# Designing a minibinder against an Arc family DNA-binding protein from Rhizobium

Target sequence: MSDDSPSRALDKIIIRVPDGLRERIQRAAAKNGRSVNAELVTLLERTYPLPSKLDQHIKEIVDLIVKSPSDQRDYLWDSVAQKINAARFKPEE

Starting binder: MSPADRRRMRELEAERRALNRRSQRIANRMVANGDGPDARRDTAALERALARNGRVLQEMRELA

Structure prediction before any mutation:
């Protein structure tokens, strides 16, 4: 049965690291003004981004708009903004 | 529409255009960088710009 505390509901991974790596991570985290856990999570989220239907659709839309003539760009950006506000942060699927 | 409403509409149209330029700059960066380490940051920035632009468009509809 999982812990009902919000901080204890987080998933965890246990890893073994070679000699010296822990210290290098500690120094990098300190330079960035964050904990070792935050440093690692930031790196992992960059390396293994969470795929979502919104992220996937936005990239396809972005690619199309960047290739569009400049006189169509206001129309296209307006259309995307209207669709996002109509969705109200709810993916359709 | 009243003269005050016309002035507000022009202000909203200017903000809309500024947000569209910001969205275009972010989009250009996303295409150049691909799925690199900054992709999540850029997607979040684009989503924020689009959300604000949608609010501006809604206000413009309410004035019309």

Every structure and every effect on binding described here is computed, not measured in an experiment.

1. What does A27→E + L50→F, one edit in each binder helix, do to the starting design? Result: Predicted affinity falls sharply. Binder A27 rests against target V62 and W77, and binder L50 against target W77, V80, A81 and I84. The mutant cannot be placed reliably. A charge in this greasy patch is a plausible cause, though the larger ring may contribute.

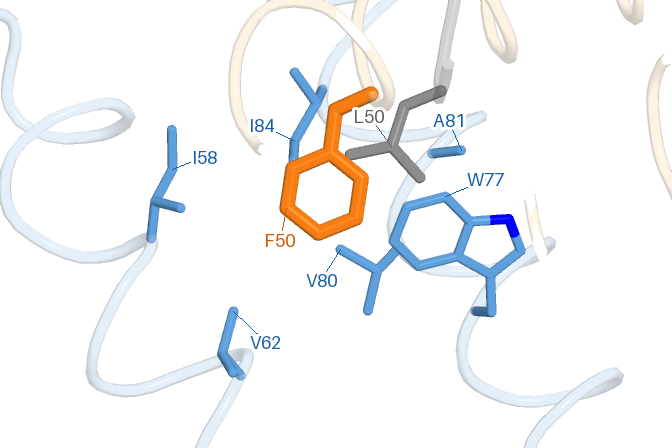
L50→F near target W77, V80, A81 and I84, with the old side chain gray, the new one orange and target residues blue. Here and below, any dashes link polar atoms that lie close in one sampled model; some don't hold up in repeat predictions, and the text doesn't count them.

2. How does the starting design respond to N28→D + N53→H? Result: The mutant comes out ahead in the prediction and becomes the best design so far. Binder position 28 only grazes target V66 either way. N53 packs against target A81, whereas H53 also reaches W77 and D78 and hydrogen-bonds to D78. That probably outweighs some contacts lost by binder N20 and Q24, although neither edit is tried alone.

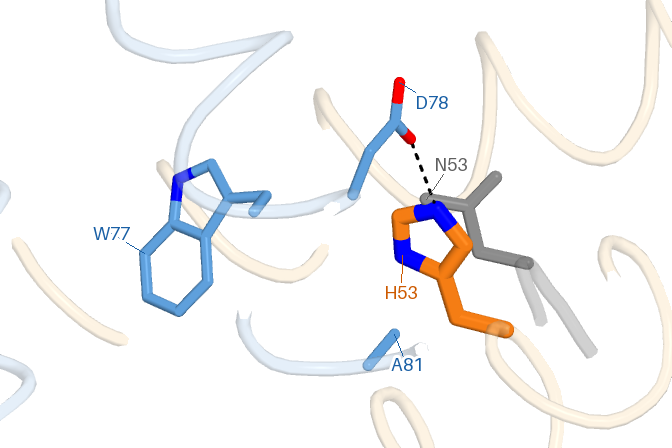
N53→H beside target W77, D78 and A81.

3. What about G54→T + Q58→N, both in helix 2? Result: The pair is expected to hurt and is dropped. Where glycine has little contact, T54 hydrogen-bonds to the backbone of target A81 and packs against N85. However, N58 gives up glutamine's faint touch on target N85, and binder N20 loses its hydrogen bond to target D78. The local gain may not repay those losses.

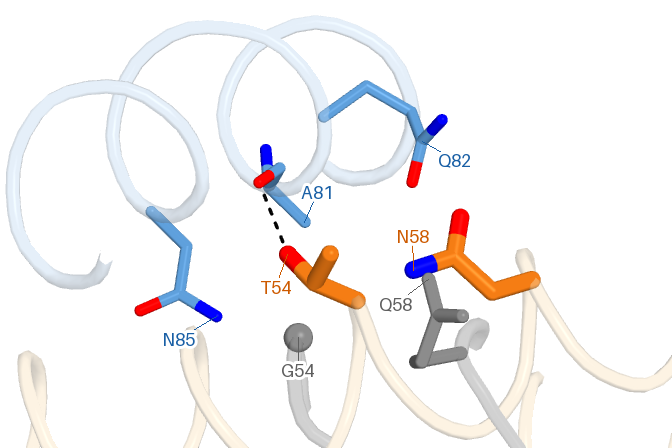
G54→T + Q58→N with target A81, Q82 and N85.

4. How does N20→H + L46→D fare? Result: It comes out far behind in the prediction. In the best design so far, N20 contacts target D74 and D78, while L46 lies against target I58 and W77. The mutant has no dependable modelled position. Burying aspartate against hydrophobic side chains is usually costly, which makes L46→D the likelier culprit.

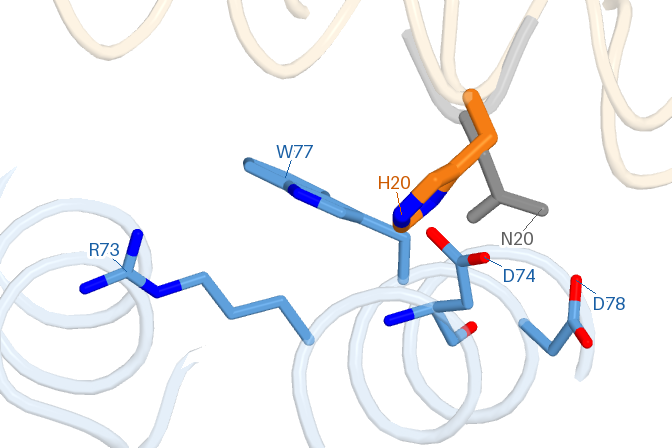
N20→H, laid onto the earlier design's pose, with target R73, D74, W77 and D78.

5. Does Q24→W + Q58→H change the picture? Result: Predicted affinity falls steeply. W24 packs against target I65, R73 and W77 but gives up glutamine's hydrogen bond to W77. H58 finds no lasting partner, and binder N20 again loses its bond to target D78. Added packing appears to be a poor substitute for these polar links.

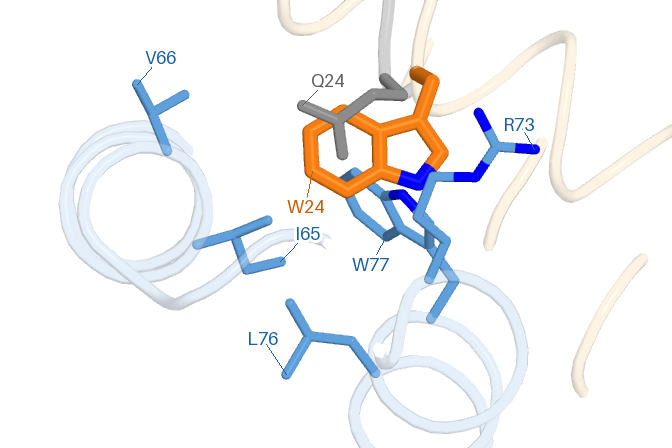
Q24→W among target I65, R73 and W77.

6. What follows from S23→T + V31→A + L50→I? Result: These edits are expected to hurt. T23 still meets target W77, A31 still meets V66, and I50 keeps leucine's partners while adding target L54. The contacts do not explain the setback, though a smaller residue at 31 or new β-branching could worsen the fit.

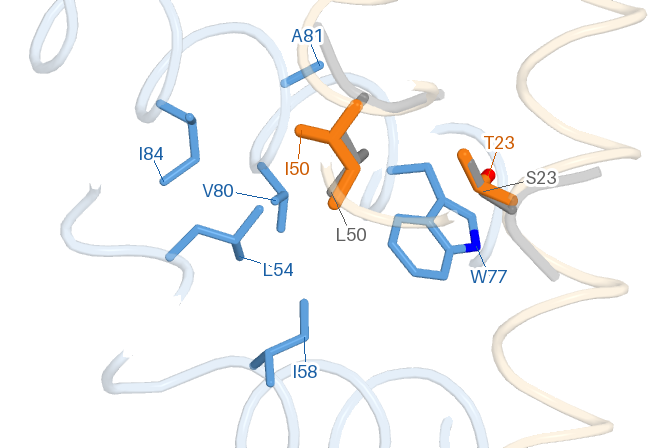
L50→I + S23→T around target L54, W77, V80, A81 and I84.

7. Where does V31→K + L57→V leave the binder? Result: Predicted affinity falls. K31 still packs on target V66, but puts a charge near that nonpolar residue. The shorter V57 keeps target Q82 and loses D78. A new hydrogen bond from binder R61 to Q82 apparently does not compensate.

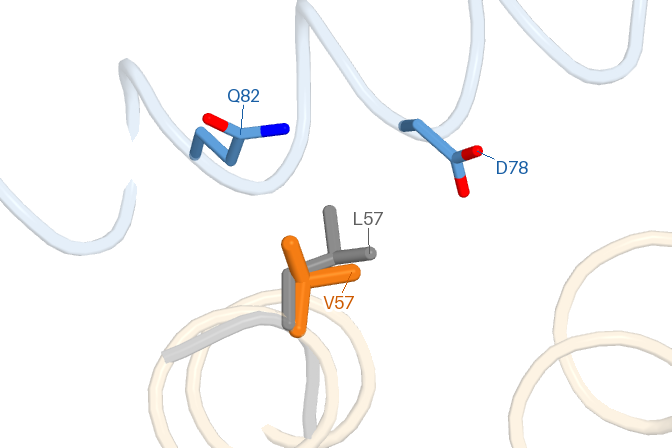
L57→V with target D78 and Q82, the old binder laid onto the new pose.

8. And V31→R + G54→L? Result: This mutant is expected to hurt greatly. V31 packs on target V66, and G54 lies just off target A81 and N85. After the edits, the model finds no convincing arrangement for the complex. Both side chains grow, so crowding at either site is possible.

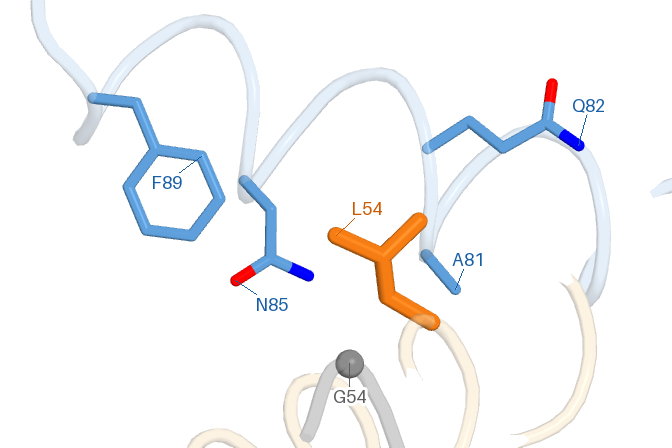
G54→L near target A81, Q82, N85 and F89.

9. What comes of D35→N + L46→V + R55→H? Result: Predicted affinity is about unchanged, and the edits are not kept. In the binder's loop, the salt bridge from D35 to target K59 becomes a hydrogen bond. V46 retains target I58 and W77, suggesting that a smaller hydrophobic residue can serve here. H55, like the arginine, only skims the target.

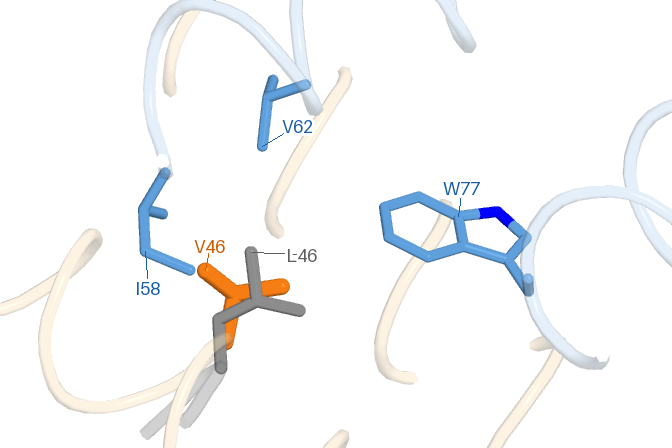
L46→V beside target I58, V62 and W77.

10. What happens with N20→H + T43→I? Result: Predicted affinity rises, making this the best design so far. H20 keeps the hydrogen bond to target D78, adds one to the backbone of D74, and packs on both. I43 settles against target D55, I58 and K59, where threonine makes scant contact. Either edit could supply the gain. Since histidine is tolerated here, L46→D looks more responsible for mutant 4.

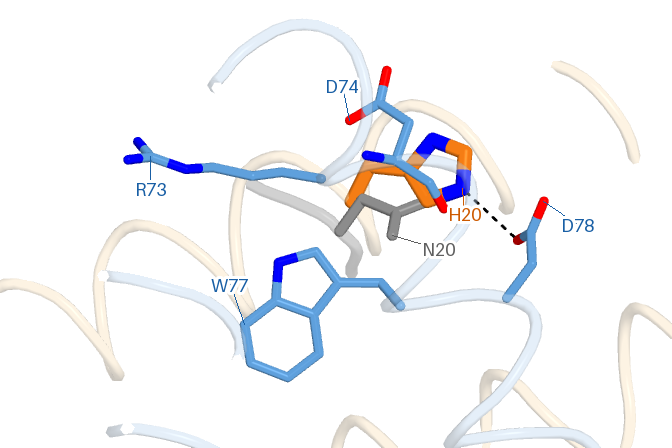
N20→H with target R73, D74, W77 and D78.

11. What is the effect of A27→T + G54→P? Result: The pair comes out far behind in the prediction, with no trustworthy binding geometry. Threonine may crowd the space that A27 fills against target V62 and W77. Proline may distort binder helix 2 beside target A81 and N85. The two effects cannot be separated.

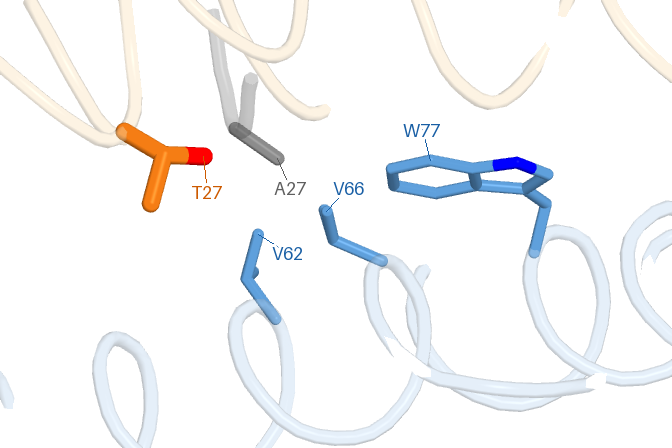
A27→T next to target V62, V66 and W77.

12. How about Q24→N + D28→E, both in helix 1? Result: The prediction is roughly level, so the best design so far stands. N24 preserves the hydrogen bond to target W77 and adds one to D74, suggesting that either amide suits this site. Position 28 stays peripheral, brushing target R73 instead of V66.

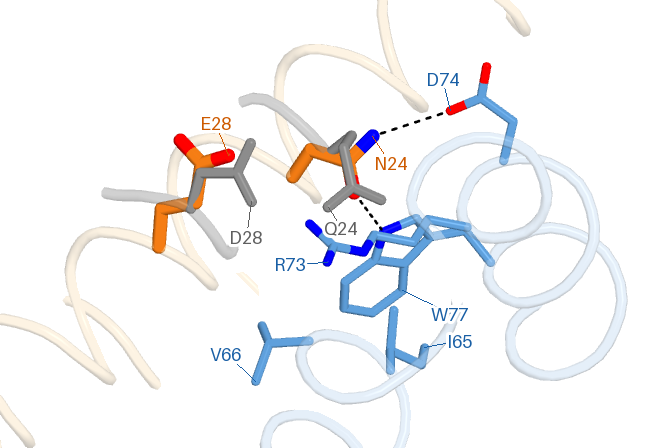
Q24→N + D28→E near target V66, R73, D74 and W77.

13. What does R16→K + V31→F + L50→F bring? Result: The combination is expected to hurt. K16 keeps the salt bridge to target D78, and F31 reaches target K67 as well as V66. F50 retains leucine's partners and gains a backbone hydrogen bond to target N85. These contacts offer no clear reason for the decline.

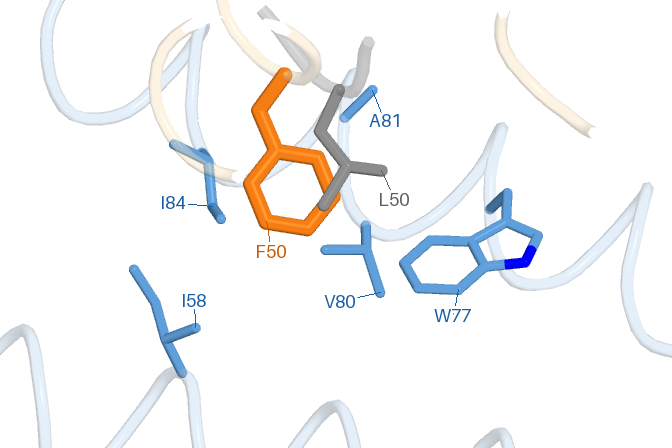
L50→F against target W77, V80, A81 and I84.

14. How does Q24→M + L46→F compare? Result: Predicted affinity falls a long way, and the binder's placement becomes uncertain. Both original residues engage target W77, Q24 by a hydrogen bond and L46 by packing. Methionine is a poor hydrogen-bond partner, and phenylalanine may be too bulky beside the tryptophan.

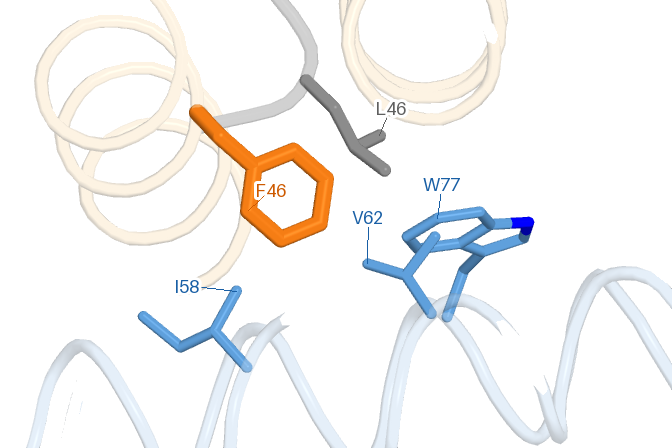
L46→F near target I58, V62 and W77.

15. What should we expect of H20→K + L50→F? Result: It comes out behind in the prediction. K20 forms salt bridges with target D74 and D78 in place of histidine's hydrogen bonds, while F50 touches the same residues as leucine. Charge pairing may be worth less than histidine's fit. But every mutant with F50 has lost ground, so the ring is also suspect.

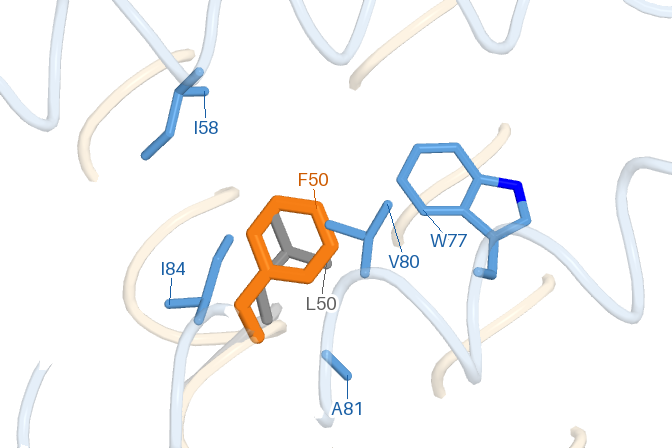
L50→F with target I58, W77, V80, A81 and I84.

16. What does M30→I + D42→Y + E47→L do? Result: The edits are expected to help and are kept. I30 packs on target V62 as methionine does, and position 42 has no stable contact either way. E47 lies against target L54 and I58, close to the like-charged D55, whereas L47 packs on I58 and F89. Binder G34 also gains a backbone hydrogen bond to target K59. Replacing repulsion with hydrophobic packing is the likeliest benefit, though it is not isolated.

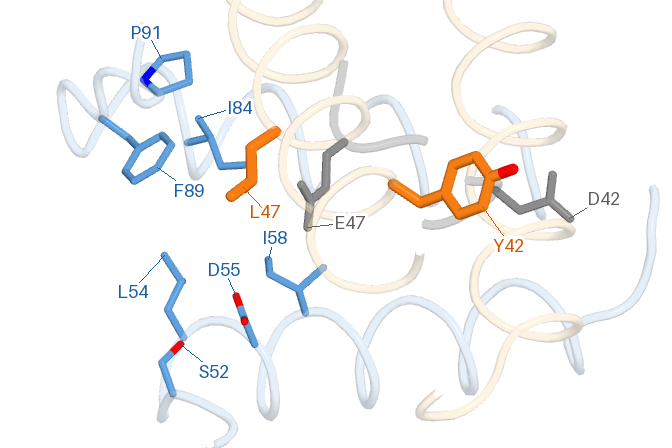
E47→L + D42→Y with target L54, D55, I58 and F89.

Mutant 16 is the best design overall, far ahead of the start in the prediction and with a confidently modelled interface. It carries N20→H + N28→D + M30→I + D42→Y + T43→I + E47→L + N53→H.

Final binder: MSPADRRRMRELEAERRALHRRSQRIADRIVANGDGPDARRYIAALLRALARHGRVLQEMRELA

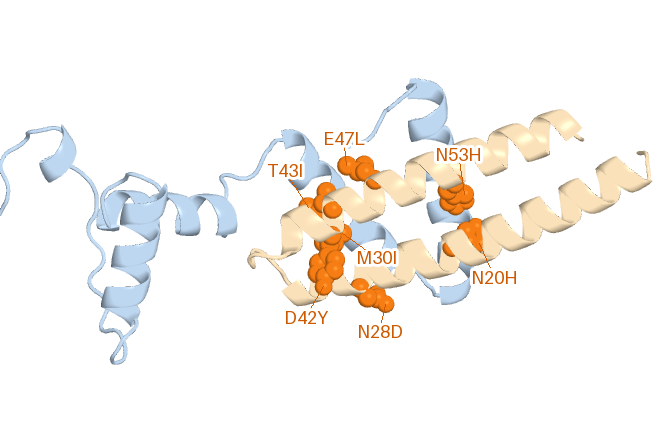
The final complex, with the target pale blue, the binder pale orange and side chains that differ from the start as orange spheres.

What does this target want from a binder? The predictions favor a close hydrophobic fit around target W77 and the neighbouring I58, V62, V66, V80, A81 and I84. On the binder, that means alanine at 27, valine at 31, leucine or valine at 46, leucine at 47 and 50, and isoleucine at 30 and 43. They also favor polar partners along the edge: binder H20, H53 and R16 for target D78, an amide at 24 for W77, and D35 and R40 for target K59 and D55 respectively.

Because the edits come in groups, the warnings are tentative. The predictions argue against charge at binder positions 27, 31 and 46, an acid at 47, aromatic rings at 46 and 50, large nonpolar residues at 24, and replacing G54. More contacts alone do not ensure higher predicted affinity.